The target is the protein export chaperone SecB, from Flavobacteriales.

Target sequence: MKSELNFIDFIVPRFLFEKGHYEKSDNPVKIKPKAVISRSKNQFHINMDIELIDNENDFKLKMFCIGIFHFETESEDHLLSFLSLNGPAIVFPYVRSFISSVTALSGFDTITLPTMNLSGFKDELIKGLVDIDNQTES

Starting binder: NIPIKNMTLKQKEEALEEFVEIAKGFPRKLNAAEIYQEIEKFVKKAHPDDEEDDVRELVAILHFRYYDKYMN

Computed backbone of the complex, before any changes:
Amino acid sequence: MKSELNFIDFIVPRFLFEKGHYEKSDNPVKIKPKAVISRSKNQFHINMDIELIDNENDFKLKMFCIGIFHFETESEDHLLSFLSLNGPAIVFPYVRSFISSVTALSGFDTITLPTMNLSGFKDELIKGLVDIDNQTES
Amino acid sequence: NIPIKNMTLKQKEEALEEFVEIAKGFPRKLNAAEIYQEIEKFVKKAHPDDEEDDVRELVAILHFRYYDKYMN
């Protein structure tokens, strides 16, 4: 059984980095992932809506990004693993690098997204999966 | 206007076709990130009272379909 996952593109439609005093947050890192798939087109997108608030360094960062993938597999289990595990694992280094690069050039301290257990997004991605081929109302 | 959570597949396809007509009027060819921004504006204008999560989902669906059909 041949299974392939191809990372096609990474885009960032929105990015905001703002210095200022922000209230202390119990959850300083918020990431909301969403997957959209068409099995008939062998394509899925992973969206990530990211918010970082750092009270010690007085900044707020918001980023929205999209990872675009093509896939080839006859296994539903492999496909679900692609969109819920492999895809996020491919996208996250791009997010980390983008944030680090932008903040490093800003004249402030470089901000690096902390190491995260990406397997924690698996259930959210699968439960919230939007399947374009099955958007039917009778 | 129909709440996003109640839109049918046909209604979502009609929304995409309406956006495509708007996109023909852009002064230049937009990239995928710019198209996302324009779709977001289009959806928010058409559905100003819908919840943010519903808006985000429709935008994601329309952007996927536009990307697949016209930007591939």

Every structure and every effect I describe comes from computer prediction rather than measurement.

We begin with R65->M, and the predicted verdict is beneficial. The binder's R65, in helix 3, rests against the target's I132, while methionine only grazes it. Elsewhere, the binder's N72 gains a hydrogen bond to the target's H70. Perhaps an uncharged side chain is more comfortable beside isoleucine. This candidate becomes our template, the best design so far.

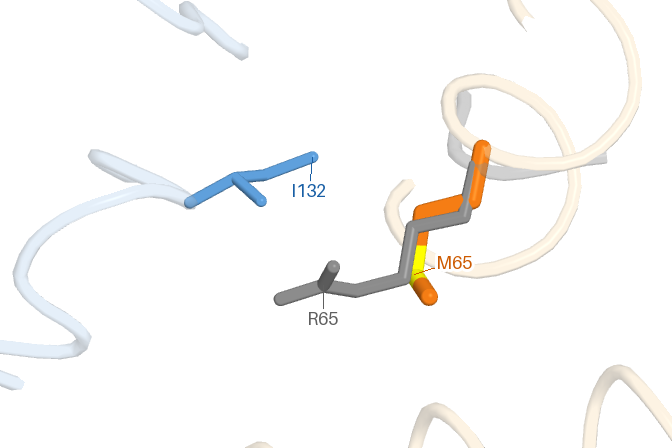
R65->M beside the target's I132, with the old side chain gray, the new one orange and target residues blue. In every panel, a dashed line is a polar contact in that particular model; a bond that most other predictions lack is treated as absent in the text.

After Y36->M, I61->L and N72->Y, predicted affinity stands far below the template's. Y36, in helix 2, normally covers the target's P13, F64 and I66; I61, in helix 3, lies against its V130 and I132; and the terminal N72 bonds to its H70. This candidate cannot be placed on the target with any confidence, so we have no new contacts to interpret.

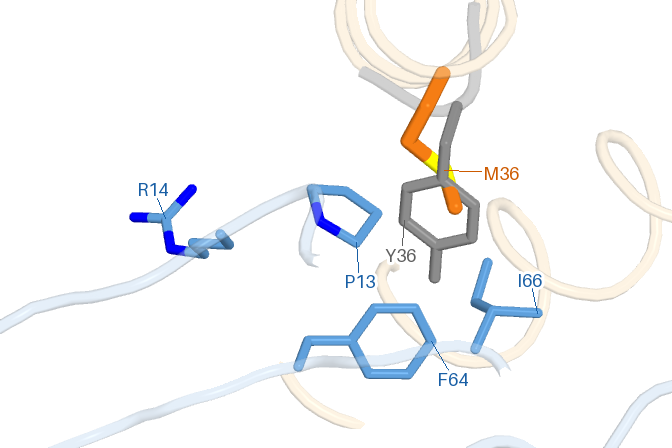
Y36->M with the target's P13, R14, F64 and I66.

Incorporating E57->A and F64->Q, both in helix 3, is expected to reduce affinity sharply. Alanine gives up glutamate's salt bridge to the target's K34 and its contact with V130. The binder's F64 nestles among the target's V36, I37, S38, Q43, F44, H45 and I132. Glutamine hydrogen-bonds to the backbone there but covers less of the pocket, probably a poor trade. The binder's D68 and N72 lose polar contacts too.

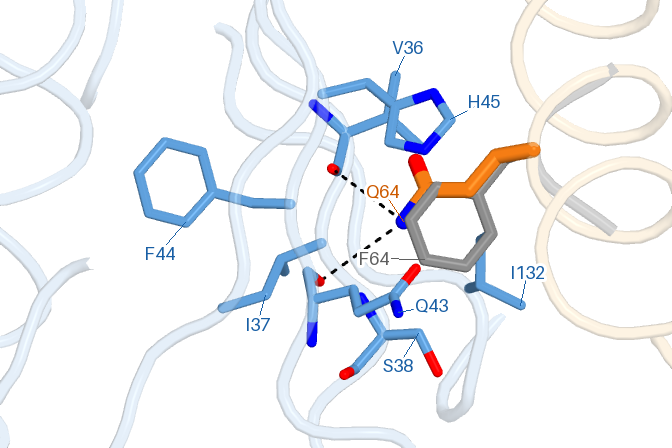
F64->Q among the target's V36, I37, S38, Q43, F44, H45 and I132.

For A33->G with M65->R, the computed effect on binding is strongly unfavorable. A33, in helix 2, sits against the target's P13, which glycine hardly reaches, and glycine also tends to loosen helices. The restored arginine packs against the target's I132 and bonds to its backbone, but the binder's D68 and N72 lose hydrogen bonds. Both replacements may contribute.

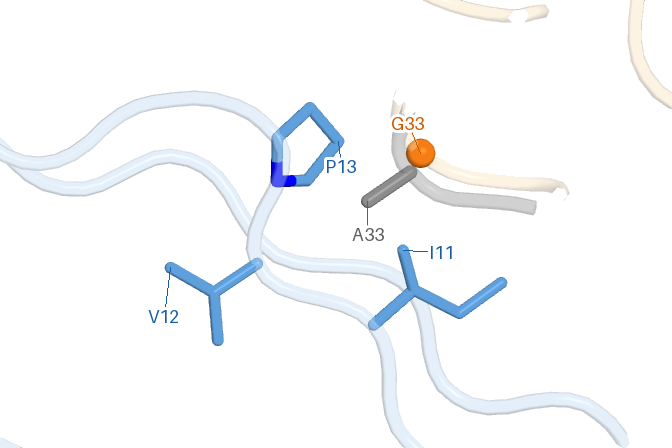
A33->G near the target's I11, V12 and P13.

Take A60->D and M65->L, which the prediction judges beneficial. In helix 3, alanine only skims the target's V36 and N47, whereas aspartate hydrogen-bonds to N47, a plausible source of the gain. Leucine, like methionine, brushes the target's I132, and now K41 as well. The binder's Y67 gains a hydrogen bond to the target's D9. Meanwhile, its R56 escapes the like charge of the target's K32, and its E57 loses the bridge to K34. We carry both replacements forward.

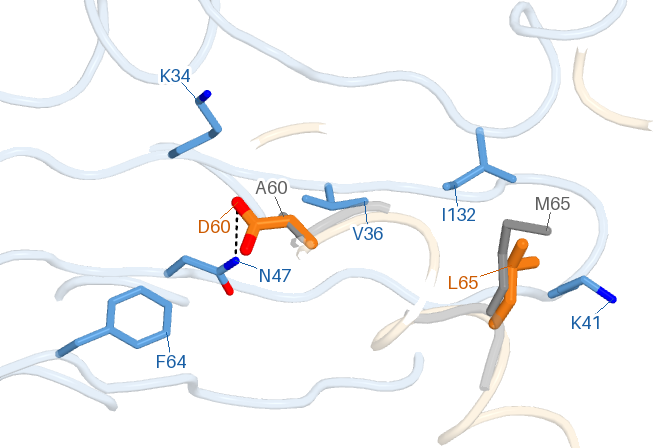
A60->D and M65->L with the target's K34, V36, K41, N47, F64 and I132.

With E57->F, D60->L and F64->Y, modelled affinity falls well short of the template's. Phenylalanine at 57 touches the target's V130, as glutamate does. Leucine reaches the target's K34 and N47 but cannot hydrogen-bond to N47. Tyrosine bonds to the backbone of the target's S38 and Q43 while losing F44, so its hydroxyl may disturb the fit. The binder's K12 and Y67 also lose hydrogen bonds.

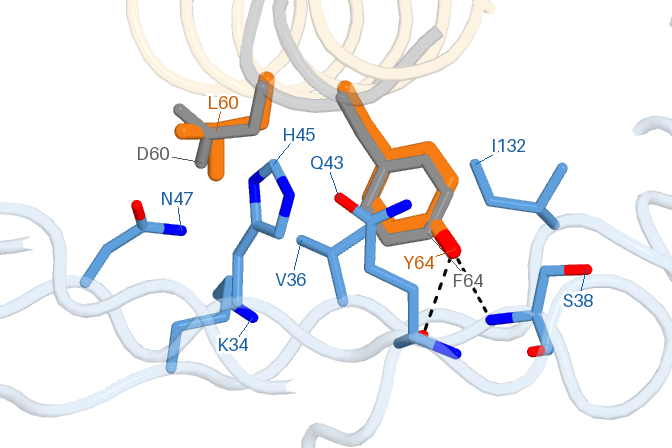
F64->Y and D60->L with the target's K34, V36, S38, Q43, H45, N47 and I132.

Bringing in F64->M and N72->H should, by the prediction, weaken binding greatly. Yet methionine touches the same pocket residues as phenylalanine, and histidine keeps the hydrogen bond to the target's H70 while adding packing. The binder's Y67 and D68 lose hydrogen bonds, but the contacts hardly explain so large a drop. A flexible chain may fill the pocket less well than a flat ring.

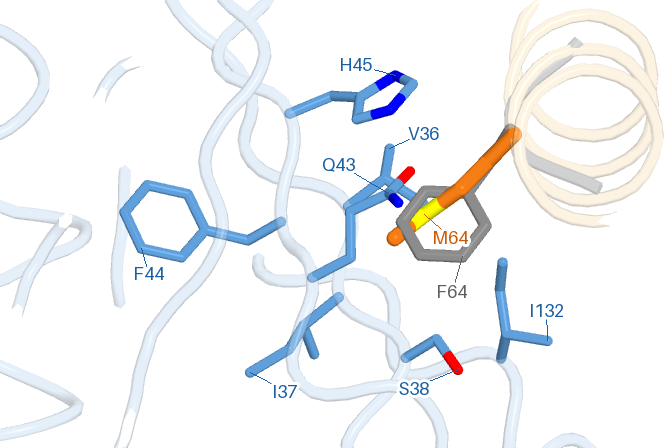
F64->M among the target's V36, I37, S38, Q43, F44, H45 and I132.

The pair K12->L and D60->V comes out unfavorable for predicted binding. K12, in helix 1, hydrogen-bonds to the target's Q135, where leucine can only pack. Valine likewise swaps the bond to the target's N47 for packing against V36. Those amide side chains seem to prefer polar partners, although the binder's A33 and Y67 lose contacts as well.

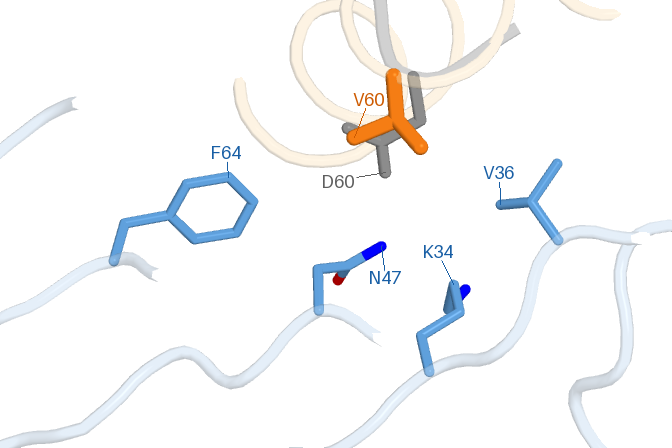
D60->V with the target's K34, V36, N47 and F64.

Now L9->V on its own, and the computed verdict is detrimental. In the template, this helix 1 residue makes a backbone-to-backbone hydrogen bond with the target's Q135, while valine merely rests against it. Valine branches close to the backbone and suits helices less well, which may shift the geometry.

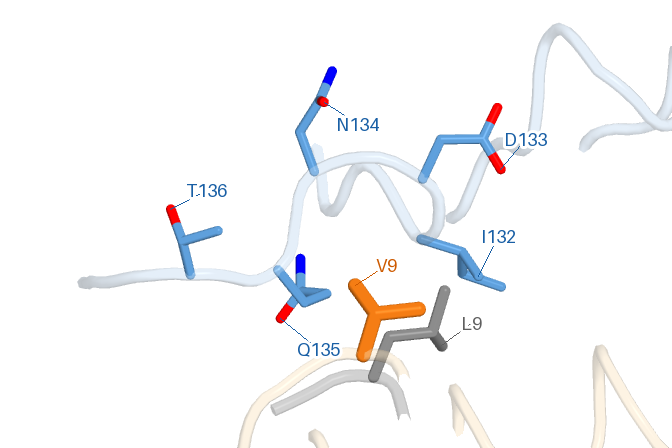
L9->V beside the target's I132, D133, N134, Q135 and T136.

After I35->V, predicted affinity stands about level with the template's. Neither side chain at this helix 2 position has lasting contact with the target, so trimming a methyl group presumably matters little. We keep isoleucine.

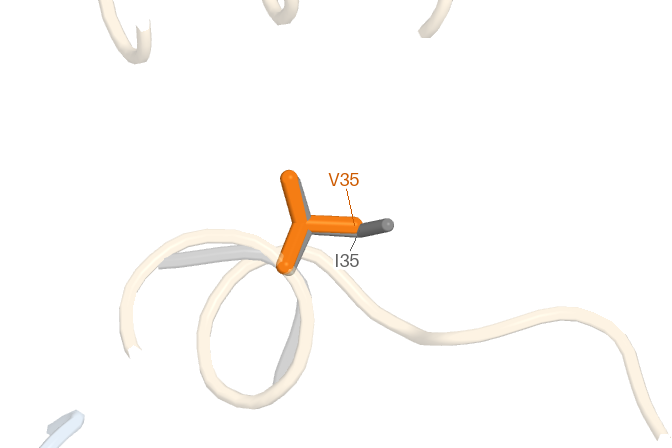
I35->V, with no target residue near enough to draw.

Incorporating N31->S, D53->E and H63->F is predicted to boost affinity. Position 31, in a loop, and position 53, in helix 3, have no stable target contacts before or after. Further along helix 3, histidine only grazes the target's I11, H45 and I66, while phenylalanine packs against them. A nonpolar ring on this largely hydrophobic patch is the likeliest explanation, though it is not tested alone. All three replacements enter the template.

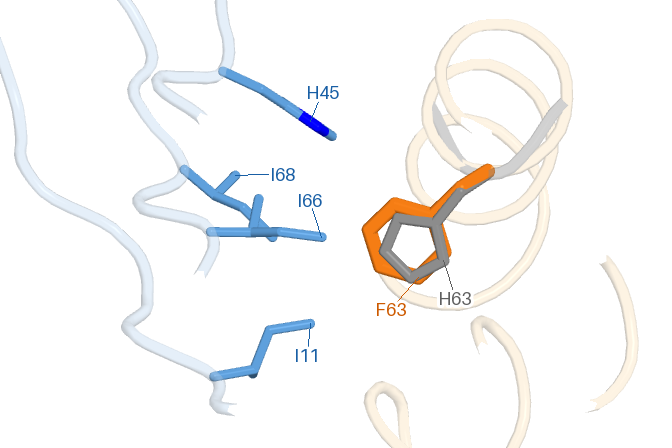
H63->F with the target's I11, H45, I66 and I68.

For M7->L, the modelled effect on binding is essentially nil. Both side chains just brush the target's T136 from the loop before helix 1, so little changes at the interface. Methionine stays.

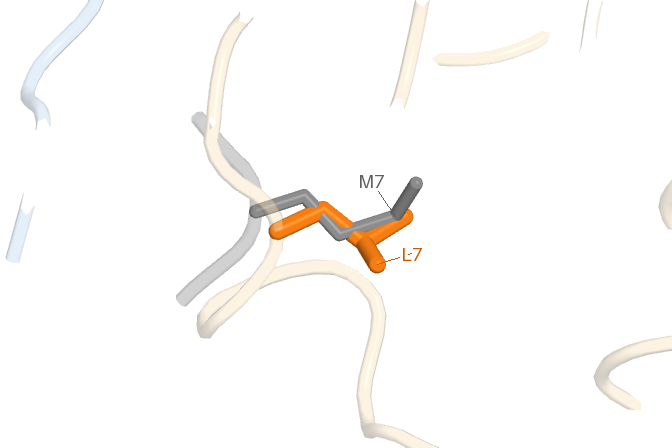
M7->L, with no target residue within drawing range.

The candidate with R56->Y, F64->L and L65->E is predicted to be a step backward. In helix 3, tyrosine forfeits arginine's salt bridge to the target's D49 and only skims R14 and K34. Leucine at 64 no longer reaches the target's S38 or F44, and glutamate puts a charge against its hydrophobic I132. The binder's D68 also loses its bridge to the target's K41. Any of these could matter.

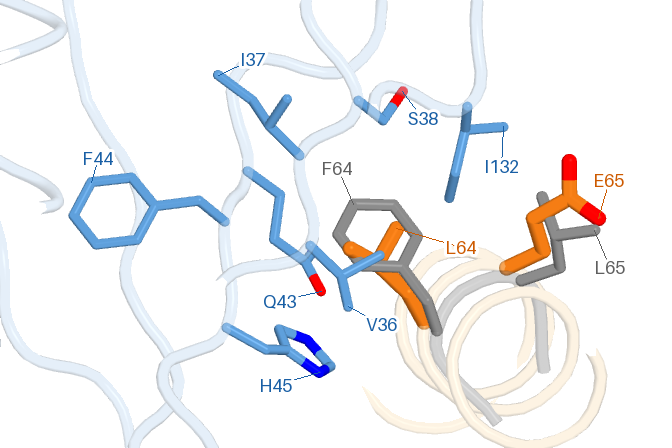
F64->L and L65->E with the target's V36, I37, S38, Q43, F44, H45 and I132.

With E53->D, expected affinity is much the same as the template's. Neither acid holds a contact with the target. Because this undoes part of the earlier triple replacement, that gain probably came from position 63 or 31. The template keeps glutamate.

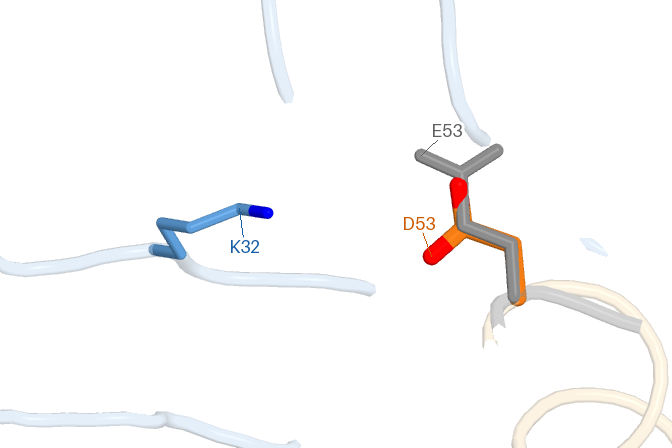
E53->D near the target's K32.

Introducing L9->F, R56->E and F63->L cuts predicted affinity heavily. Phenylalanine at 9 presses on the target's I132 and Q135, which leucine in this template only grazes. Glutamate bridges to the target's K32 and K34, but now faces the like charge of D49, arginine's former partner. Leucine at 63 loses the target's I11 and scarcely reaches H45 and I66. That repulsion and lost packing may outweigh the new contacts.

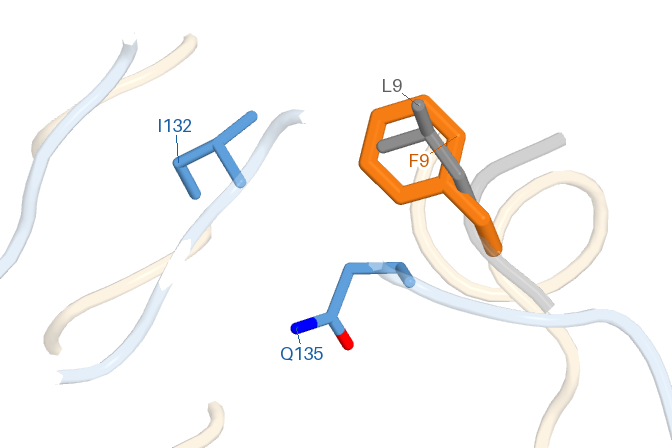
L9->F against the target's I132 and Q135.

Y67->T registers as roughly neutral for computed binding. This helix 3 tyrosine bonds to the target's D9 and lies against I68; threonine instead bonds to Q43 and H45, while the binder's D68 loses its hold on Q43. One polar arrangement apparently substitutes for another. We stay with tyrosine.

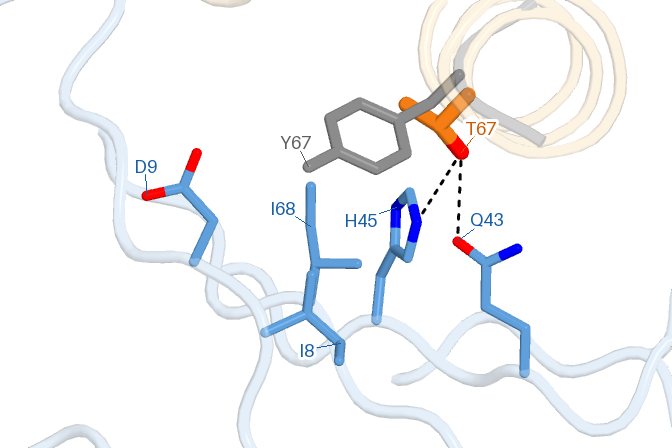
Y67->T with the target's I8, D9, Q43, H45 and I68.

On K12->R, A33->E and F63->W, the predicted verdict is detrimental. Arginine preserves the hydrogen bond to the target's Q135. Glutamate extends alanine's contact with the target's P13 to I11 and V12, and bonds to the V12 backbone, but brings a charge into nonpolar surroundings. Tryptophan keeps the target's I11 and I66 yet loses H45, perhaps because its larger ring sits differently.

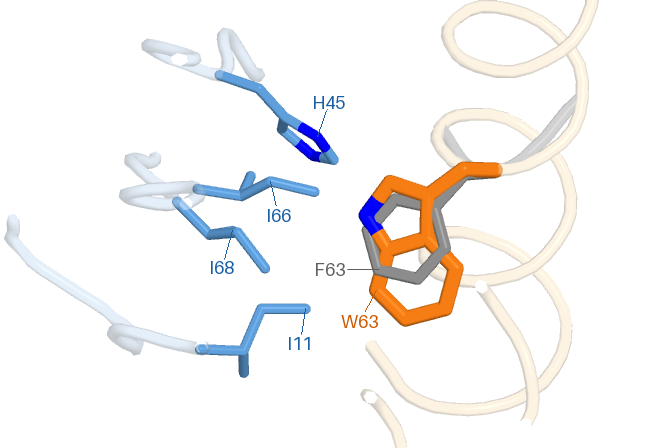
F63->W with the target's I11, H45, I66 and I68.

After Y36->M and I61->F, modelled affinity lies far beneath the template's. Methionine keeps the target's P13 and F64 but loses I66, and phenylalanine shifts from its V130 toward Q135 while retaining I132. The binder's D60 gains a salt bridge to the target's K34, but its E57, Y67 and D68 lose contacts. Both candidates with Y36->M fare badly, suggesting that the ring matters, though both also alter I61.

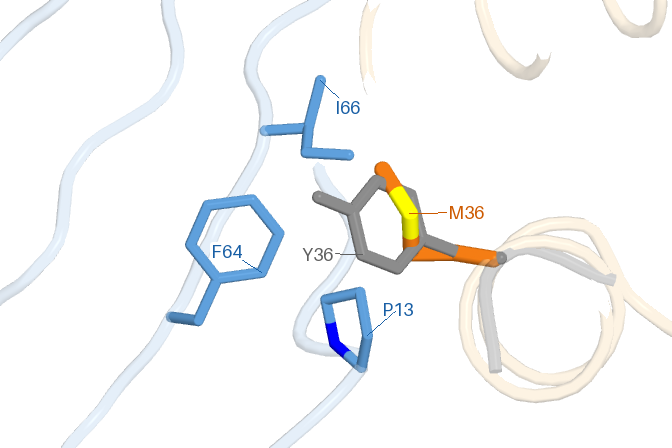
Y36->M with the target's P13, F64 and I66.

Our best design therefore carries N31->S, D53->E, A60->D, H63->F and R65->L. It has a confidently modelled interface and is predicted to bind far better than the starting binder.

Final binder: NIPIKNMTLKQKEEALEEFVEIAKGFPRKLSAAEIYQEIEKFVKKAHPDDEEEDVRELVDILFFLYYDKYMN

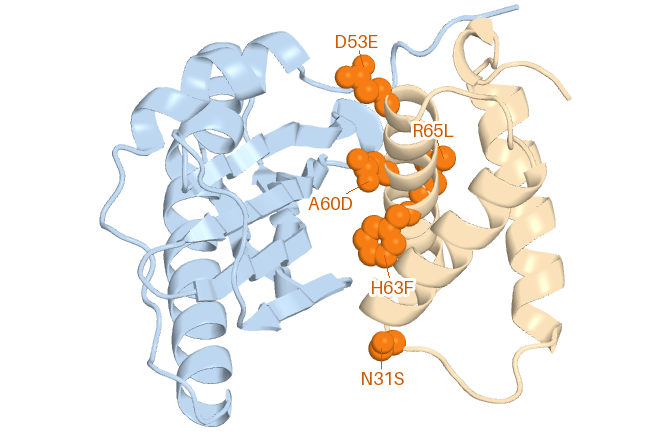
The final complex, with the target pale blue, the binder pale orange and side chains that differ from the start as orange spheres.

So what does this target want? The predictions favor an aromatic center on the binder: F64 in the pocket around the target's V36, H45 and I132, F63 against its I11, H45 and I66, and Y36 over its P13, F64 and I66. Around these, they favor small A33 by the target's P13, I61 against its V130 and I132, and an uncharged residue at 65.

They also favor matched polar partners, with the binder's K12 meeting the target's Q135, R56 meeting D49, D60 meeting N47, and D68 meeting K41. The binder's Q37 and E40 meet the target's P13 backbone and R14, but are never varied. Binder positions 7, 35, 53 and 67 tolerate the alternatives tried.

The predictions argue against valine at 9, glycine or glutamate at 33, an acid at 56, a hydrophobic residue at 60, and exchanging the rings at 36, 63 and 64. Apart from valine at 9, these warnings come from combined replacements, so they are less certain for any single position.